# Fitting a minibinder to the loops and C-terminal helix of a membrane protein

The binder covers a surface made of a short glycine-rich loop, a longer proline-rich loop and a largely hydrophobic helix near the C-terminus, with the N-terminal region at one edge. This surface belongs to the target, an integral membrane protein from Actinomycetes. All structures and binding outcomes here come from computation, and none has been measured.

Target sequence: MDAANRFESTVTYRLLRAEYCVGLAISAGLFLAHLDEVRWPVAIAMFAYIDLIGYLPGAIAHRRARGGATPRVYYVLYNTMHSWLTAGAVVALWSWLVRPEWALLAVPIHLCGDRGLLGNFLKPFSVPFEPAPHPAFTAFTAEVAAGAGSRR

Starting binder, a helical minibinder of 81 residues: EEITKITQKKLQKVFSEFMKSVKKEPSLKEQIQKLNSYLLQLNQLSDFKIFQNSPEIKKLTQNIFEQISKKIDSLKIEIEK

Here is the predicted structure of the unmutated complex.
């Protein structure tokens, strides 16, 4: 049962999210502190390429599958583009070929925001590419949460 | 006590809806993926104190988890045939 859970426990999952939230705060704080030195086209490109290359093809393939399984190649593409290894290579190449600059912080802001705020880590092959909570489950948890806060 | 019984009843309804949705999927591979996703959703219930503190609700949740896991295993065997 716990072997099907990527993180073994809710506590481990929350700890990882908290760590990435700290990373987000640091990278966003530095970005904002140097905002007047940020080249916005570079920041937008560095923020966007991760999803344009890594997410969008898989999202389109998932919608075209119409409930069928999304090919594993799109999971690999998503995971590769959202990995720190690939992101580090992109930042290093830009720094070497162009120059180091504060706009590159858009990269760690993206990855730390995905993981810390959204809880979106790399995608396991075992679940759908875009996992949607079942509506009955969503309604159930909302009702339990409301009861815990007001009637319980 | 009454909240516990209501919660158990509603959780069983959620399980019923899970299985209805899985039956609608024509692909066995997609059925397995949905069932795995449902197991991940069930793990989120550990965040709620009523699920932490109620042995009855814990037992029901574990039973549902086991039933889904067994279904996943049977579907994997069926694919390999």
């Amino acid at each position: 049962m716990d072997a099907a859970n990527r993180f073994e426990s809710t506590v481990t999952y929350r700890l990882l999210r908290a760590e990435y939230c700290v990373g987000l705060a640091i990278s966003a704080g530095l970005f904002l502190a140097h905002l007047d030195e940020v080249r916005w086209p570079v920041a937008i490109a560095m923020f966007a390429y991760i999803d344009l290359i890594g997410y969008l093809p898989g999202a389109i393939a998932h919608r075209r599958a119409r409930g069928g399984a999304t090919p594993r190649v799109y999971y690999v593409l998503y995971n590769t583009m959202h990995s720190w290894l690939t992101a580090g290579a992109v930042v290093a190449l830009w720094s070497w070929l162009v120059r180091p600059e504060w706009a590159l912080l858009a990269v760690p802001i993206h990855l730390c925001g995905d993981r810390g705020l959204l809880g979106n880590f790399l995608k396991p092959f075992s679940v759908p590419f875009e996992p949607a909570p079942h509506p009955a489950f969503t309604a159930f948890t909302a009702e339990v949460a409301a009861g815990a806060g007001s009637r319980r | 006590e009454e909240i516990t019984k209501i919660t158990q009843k509603k959780l069983q309804k959620v399980f019923s809806e899970f299985m209805k949705s899985v039956k609608k999927e024509p692909s066995l591979k997609e059925q397995i993926q949905k069932l795995n996703s449902y197991l991940l959703q069930l793990n989120q219930l550990s965040d709620f104190k009523i699920f932490q503190n109620s042995p009855e609700i814990k037992k029901l949740t574990q039973n549902i988890f086991e039933q889904i896991s067994k279904k996943i295993d049977s579907l994997k065997i069926e694919i390999e045939k």

Each trial alters the working design, meaning the best binder so far, and is compared with it. Changes are always in the binder, and the residues they contact are the target's.

## The proline-rich loop and its surroundings

Trial 1. Asn36 hydrogen-bonds to the backbone of the target's Ser126, while Leu45 rests against Phe137 and Phe140. What follows from Asn36Ile with Leu45Met?

Result: A large predicted loss, with no reliable placement of the binder. Isoleucine cannot make the side-chain hydrogen bond, and methionine is more flexible than leucine, so either could be responsible. The starting design stays.

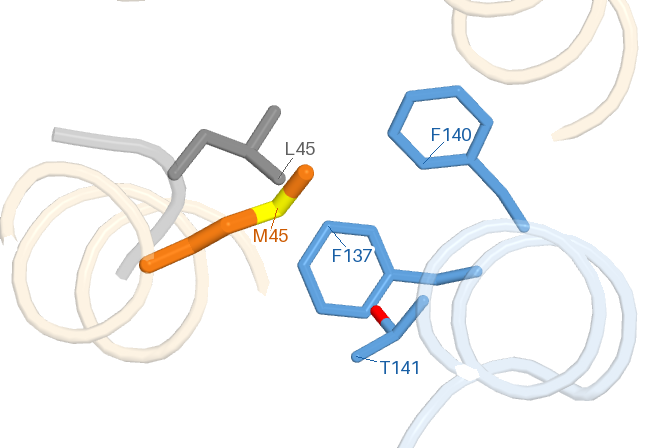
Leu45Met beside the target's Phe137, Phe140 and Thr141, with the old side chain gray, the new one orange and target residues blue. In every panel, a dashed line is a polar contact in that particular model; the text follows the consensus of the predictions, so the two can differ.

Trial 2. Glu30 lies against Gly67 and Gly68, and Ser37 only grazes Val127, Pro128 and Pro131. How does Glu30Ser with Ser37Phe compare?

Result: The variant is predicted to bind more tightly and becomes the working design. Phe37 lies against Val127, Pro131, Ala132 and Pro133, probably covering nonpolar surface that serine leaves open. Ser30 just brushes Gly68 and Ala69, and the binder's Pro26 reaches Gly67. The gain belongs to the pair, and comes although binder residues Ser21 and Gln41 lose hydrogen bonds to His134.

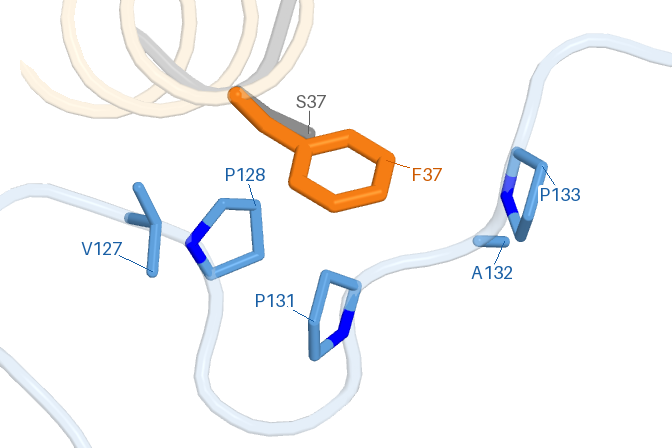
Ser37Phe with the target's Val127, Pro128, Pro131, Ala132 and Pro133.

Trial 3. Lys10 forms a salt bridge with Glu143 and leans on Phe140. Ser27 skims Gly68 and Ala69, and Ile32 skims Ser126. What do Lys10Met, Ser27Val and Ile32Thr do together?

Result: Predicted binding is far weaker, and the complex has no dependable arrangement. Uncharged methionine cannot form the salt bridge, a plausible cost, though the other changes may contribute.

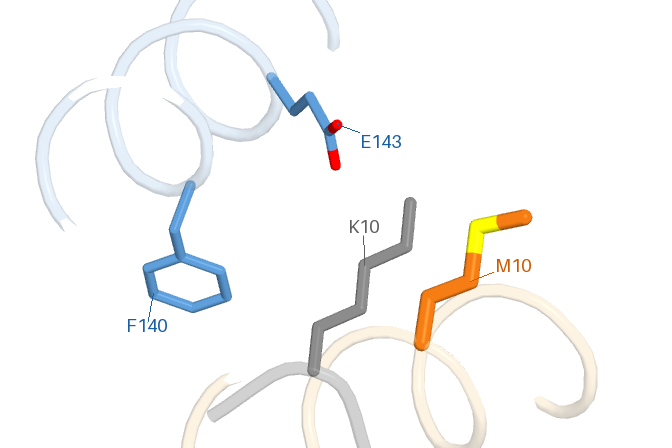
Lys10Met near the target's Phe140 and Glu143, with the designs superimposed.

Trial 4. Gln33 nestles against Ser126, Val127 and Pro128, hydrogen-bonding to Tyr75 and the backbone of Phe125 and Val127. Asn36 bonds to the Ser126 backbone. What happens with Gln33Ile and Asn36Trp?

Result: This pair brings a large predicted loss and leaves the binding position uncertain. Amide side chains can both donate and accept hydrogen bonds, which suits exposed loop backbone. The bulky, hydrophobic replacements probably leave those groups unsatisfied.

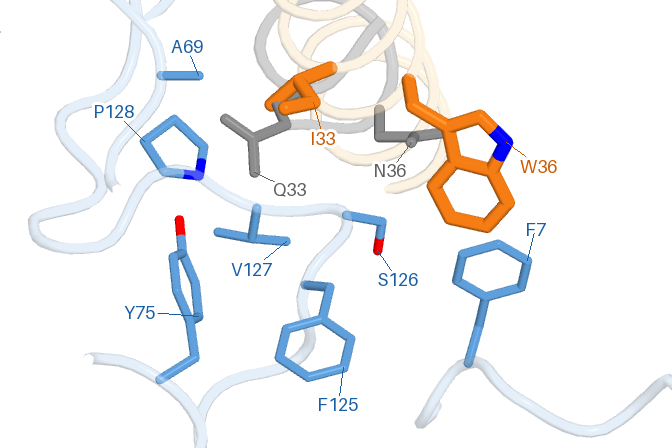
Gln33Ile and Asn36Trp with the target's Tyr75 and Phe125 through Pro128.

Trial 5. Phe37 covers Val127 and Pro131 through Pro133. Asp47 hydrogen-bonds to the target's Thr10 and forms a salt bridge with Arg14. How do Phe37Ile and Asp47His fare?

Result: The variant is predicted to bind more weakly and is set aside. Ile37 touches Val127, Pro128 and Pro131 but misses Ala132 and Pro133. His47 keeps the bond to Thr10 without the salt bridge. Shorter reach and lost charge pairing are both reasonable explanations.

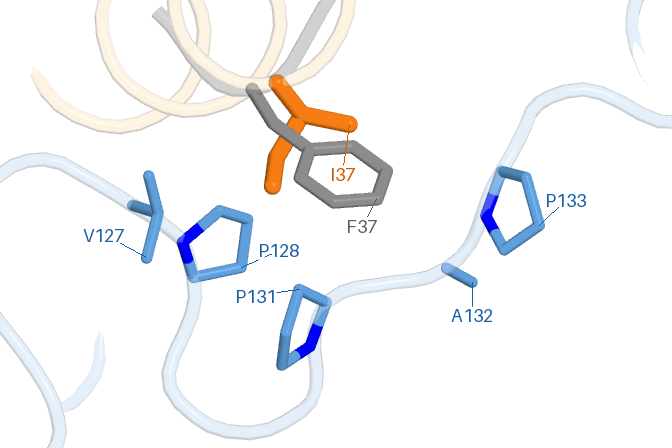
Phe37Ile beside the target's Val127, Pro128 and Pro131 through Pro133.

## The face of the target helix

Trial 6. Lys10 pairs with Glu143 beside Phe140, while Ser21 and Gln44 make only glancing contact with His134 and Phe137, respectively. What is the effect of Lys10Ile, Ser21Leu and Gln44Ile?

Result: The prediction is much weaker binding, without a trustworthy docked structure. Adding hydrophobic side chains is evidently not enough. The salt bridge is again removed, but its share of the loss is unknown.

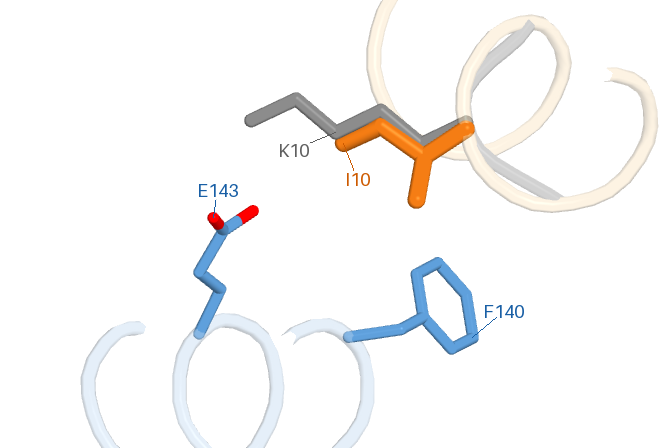
Lys10Ile near the target's Phe140 and Glu143, shown in an overlay of the designs.

Trial 7. Lys10 meets Phe140 and Glu143, and Gln41 lies against Pro133 and Phe137. What comes of Lys10Arg with Gln41Leu?

Result: Another large predicted loss, with no clear binding position. Arginine retains the positive charge, so charge at position 10 does not by itself secure the interface. Lysine's shape may matter, or leucine may suit the site beside the loop backbone poorly.

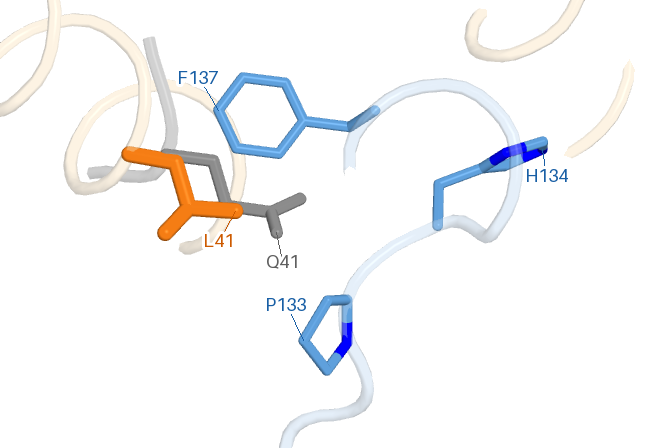
Gln41Leu with the target's Pro133, His134 and Phe137, with the designs superimposed.

## The glycine-rich loop and the rim

Trial 8. Leu11 contacts Phe140. Lys29 touches Ala69 and sits near Arg72, which is also positive. What do Leu11Phe and Lys29Glu achieve?

Result: Predicted binding is about the same, so the working design stays. Phe11 still meets Phe140, and Glu29 forms a salt bridge with Arg72. Elsewhere in the binder, Tyr38 gains Phe137 while Glu17 loses His134 and Ala136. These shifts may cancel, or an exposed salt bridge may simply be worth little.

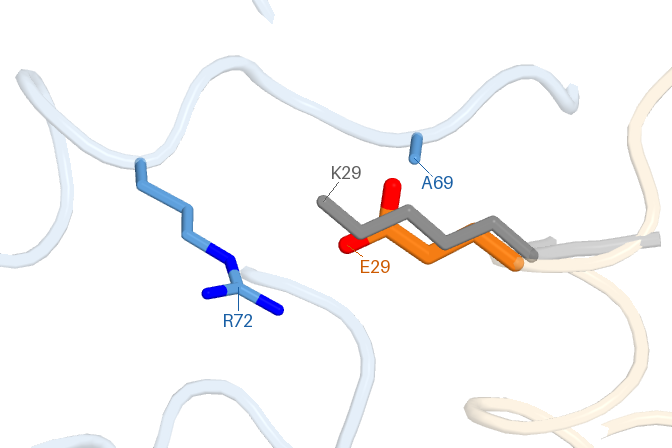
Lys29Glu beside the target's Ala69 and Arg72.

Trial 9. Ser21 has only a light contact with His134, as does Ser30 with Gly68 and Ala69. What about Ser21His and Ser30Val?

Result: There is no appreciable predicted change, and neither is kept. Both larger side chains settle more fully against those same partners. The binder's Tyr38 again gains Phe137 while Glu17 lets go of His134 and Ala136, so contact may just be redistributed.

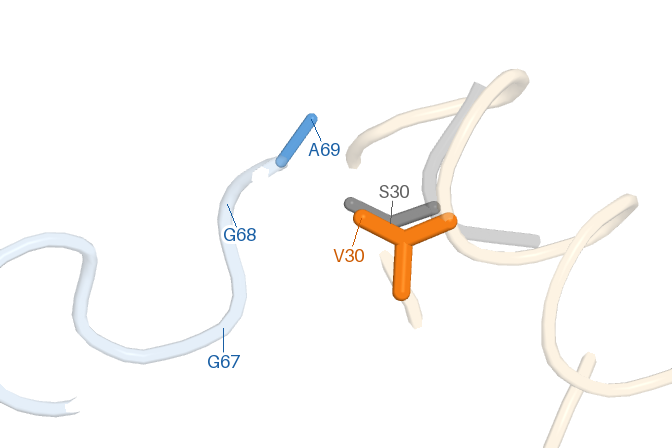
Ser30Val with the target's Gly67, Gly68 and Ala69.

Trial 10. Ile3 brushes Arg152, Glu25 has no lasting target contact, and Ser27 grazes Gly68 and Ala69. How does the combination of Ile3His, Glu25Tyr and Ser27Thr perform?

Result: A predicted gain, and all three changes enter the working design. Tyr25 lies against Gly67, His3 has no stable partner, and Thr27 remains a light contact. The binder's Lys34 also gains a hydrogen bond to the Ala132 backbone. Glycine leaves its backbone accessible to a flat ring, making tyrosine a plausible contributor, although it is not tested alone.

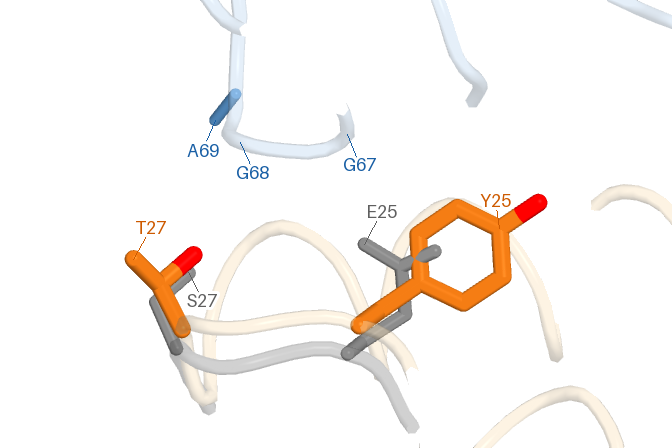
Ser27Thr and Glu25Tyr beside the target's Gly67, Gly68 and Ala69.

Trial 11. Lys34 bonds to the Ala132 backbone, and Leu40 touches the target's Ala3. What follows from Lys34Glu and Leu40Phe?

Result: Predicted binding is essentially level, and the working design is retained. Glu34 trades the hydrogen bond for contact with Pro128, and Phe40 finds no consistent partner. Among other shifts, the binder's Asp47 gains a salt bridge with Arg152 while Phe18 loses His134 and Phe137. Neither original contact appears indispensable.

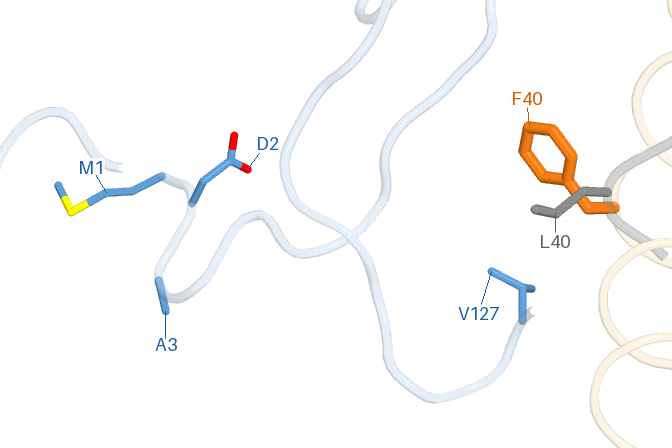
Leu40Phe near the target's Met1, Asp2, Ala3 and Val127.

## The aromatic patch and the adjoining loop

Trial 12. Phe18 rests on His134 and Phe137, and Phe48 on Thr141, Val144 and Ala145. What happens with Phe18His and Phe48Tyr?

Result: Weaker binding is predicted, so both are dropped. His18 keeps the same partners, Tyr48 loses Thr141, and the binder's Tyr38 loses His134. Both new rings are more polar, which probably suits this largely hydrophobic surface less well.

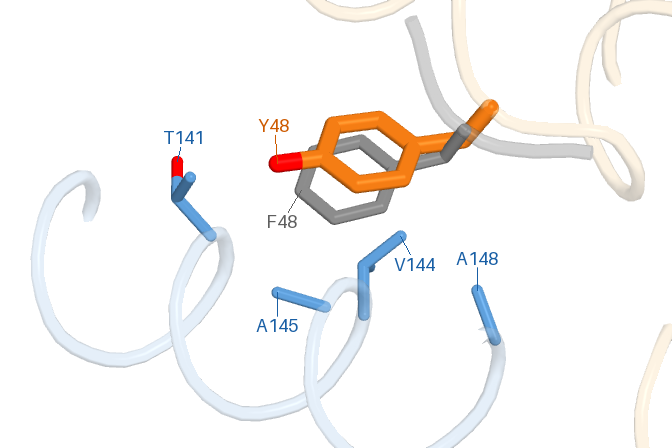
Phe48Tyr with the target's Thr141, Val144, Ala145 and Ala148.

Trial 13. Tyr38 contacts His134, and Leu45 sits against Phe137 and Phe140. How do Tyr38Gln and Leu45Phe compare?

Result: The variant is predicted to bind far more weakly and cannot be placed reliably. Glutamine removes a ring beside His134. Position 45 may also need leucine's particular shape, since methionine accompanies a large loss too, but neither replacement is isolated.

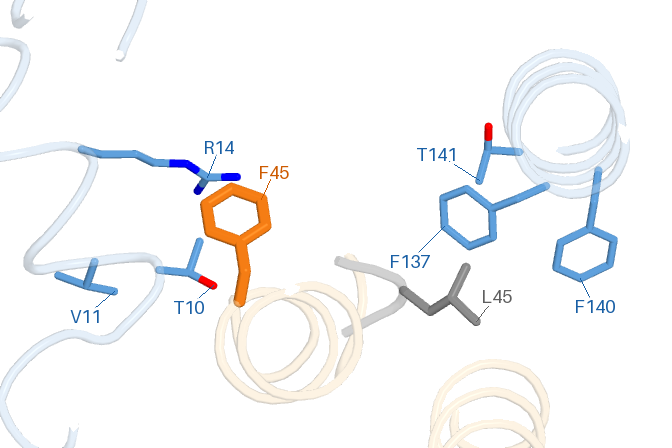
Leu45Phe near the target's Phe137, Phe140 and Thr141, in an overlay of the designs.

Trial 14. Lys10 meets Glu143 and Phe140, and Ile32 skims Ser126. Gln41 touches Pro133 and Phe137 and, in this working design, bonds to the His134 backbone. What do Lys10Leu, Ile32Phe and Gln41Ser do?

Result: The predicted loss is large, with no settled structure for the complex. Leucine cannot pair with Glu143, and serine is probably too short to replace glutamine. With the earlier leucine at 41, this suggests that both length and polarity matter there, though Lys10 changes in both trials.

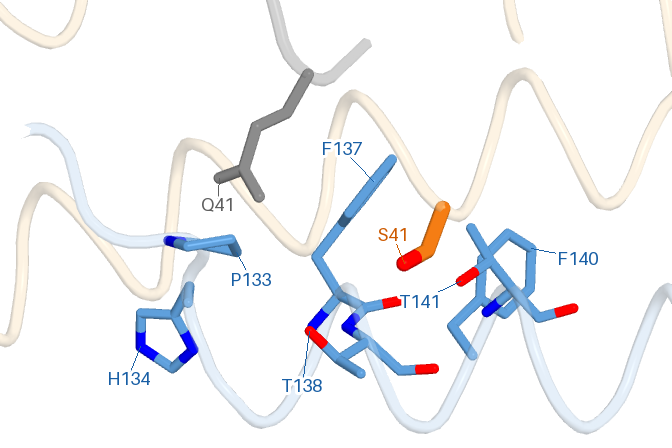
Gln41Ser with the target's Pro133, His134 and Phe137, with the designs superimposed.

Trial 15. Leu11 contacts Phe140, Leu42 grazes Phe137, and Phe48 covers Thr141, Val144 and Ala145. What is the outcome of Leu11Ile, Leu42Pro and Phe48Met?

Result: Predicted binding falls sharply, and the binder docks differently. Ile11 now meets the target's Leu32, Pro42 meets Ala25 and Ala28, and Met48 has no regular partner. Proline may disrupt the binder's second helix, and losing the ring at 48 may add to the damage.

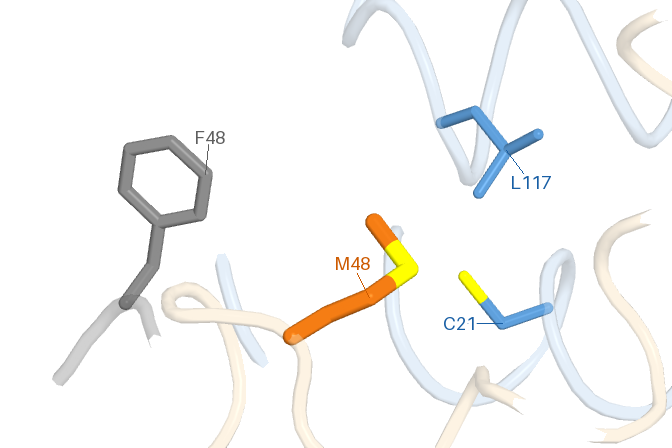
Phe48Met with the target's Cys21 and Leu117, in an overlay of the designs.

Trial 16. Gln33 bonds to Tyr75 and the backbone of Phe125 and Val127, while Leu40 touches Ala3. What results from Gln33Val with Leu40Phe?

Result: Much weaker binding is predicted. Val33 still touches Val127 and Pro128 but makes none of the hydrogen bonds, and Phe40 again lacks a partner. Binder residues Pro26 and Lys29 also lose the glycine-rich loop. Because Leu40Phe is tolerated in trial 11, the loss of glutamine's bonds is the likelier cause.

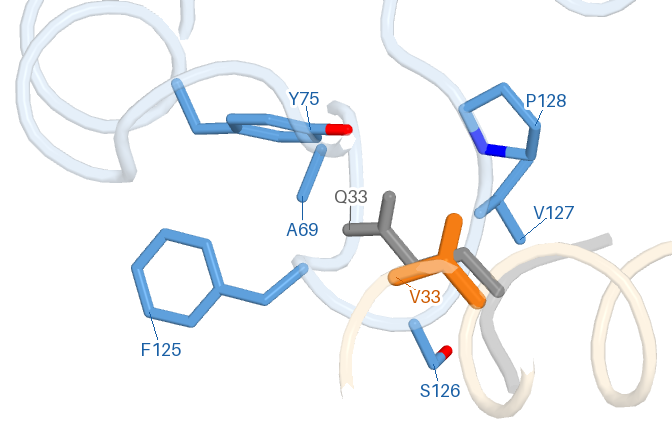
Gln33Val with the target's Ala69, Tyr75 and Phe125 through Pro128.

Trial 17. Glu17 touches His134 and Ala136, with a backbone hydrogen bond to His134. Asn36 bonds to Ser126, and Phe51 rests on Phe140 and Val144. How do Glu17Leu, Asn36Ile and Phe51Leu fare?

Result: A large predicted loss, with the binder in another position. Leu17 meets the target's Leu35 and Trp40, Ile36 also meets Trp40, and Leu51 has no stable contact. Giving up polar contacts and an aromatic ring may leave too little to specify the original site.

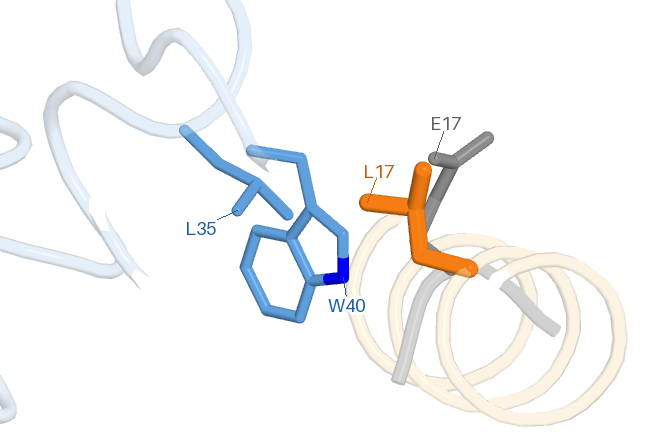
Glu17Leu near the target's Leu35 and Trp40, with the designs superimposed.

Trial 18. Tyr25 lies on Gly67, Tyr38 contacts His134, and Leu42 brushes Phe137. What happens with Tyr25Asn, Tyr38Gly and Leu42Ala?

Result: The variant is predicted to bind far more weakly, and its placement is unresolved. All three side chains shrink, probably sacrificing contact surface, and glycine may also destabilize the helix.

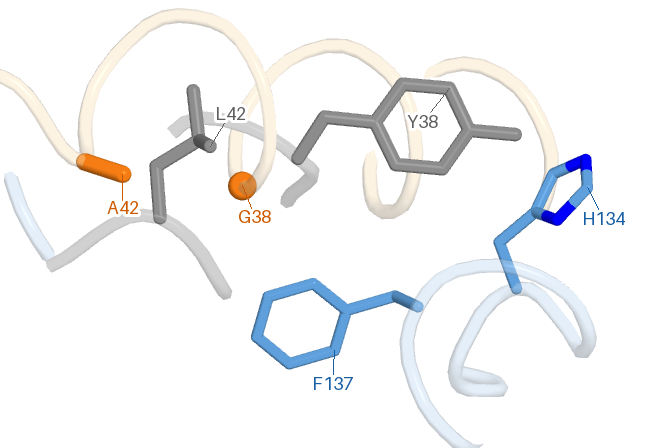
Leu42Ala and Tyr38Gly near the target's His134 and Phe137, in an overlay of the designs.

## The whole interface

The best design overall comes from trial 10 and carries Ile3His, Glu25Tyr, Ser27Thr, Glu30Ser and Ser37Phe. It is predicted to bind far more tightly than the starting design, with a confidently modelled interface.

Final sequence: EEHTKITQKKLQKVFSEFMKSVKKYPTLKSQIQKLNFYLLQLNQLSDFKIFQNSPEIKKLTQNIFEQISKKIDSLKIEIEK

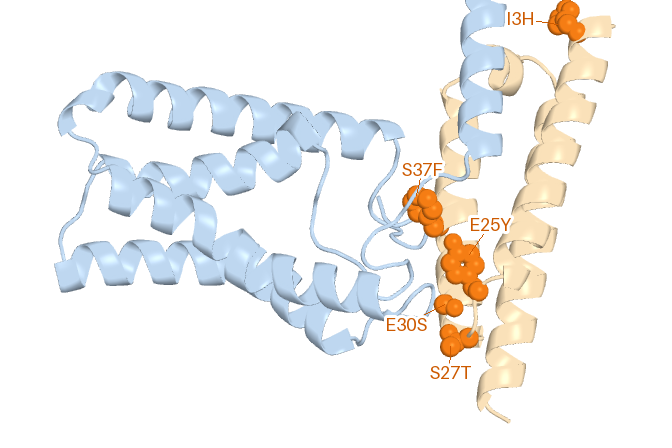
The final complex, with the target pale blue, the binder pale orange and side chains that differ from the start as orange spheres.

Since every trial combines changes, preferences at single positions remain inferences. Along the target helix from Phe137 to Ala145, the predictions favor hydrophobic cover from the binder's Leu11, Val14, Phe18, Leu45, Phe48 and Phe51. They also favor flanking charge pairs, binder Lys10 with Glu143 and binder Asp47 with Arg14.

At the proline-rich loop, they favor amides at binder positions 33, 36 and 41 that can bond to the target's backbone, with the strongest evidence for Gln33. Rings appear to suit the surfaces nearby: the binder's Phe37 over Val127 and Pro131 through Pro133, Tyr38 beside His134, and Tyr25 against Gly67.

The predictions argue against making those amides hydrophobic, replacing Lys10 or Leu45, shrinking the contacting rings or making them more polar, and putting proline or glycine in the second helix. Binder positions 29, 30, 34 and 40 appear more forgiving, though the new contacts in trials 8, 9 and 11 bring no predicted gain.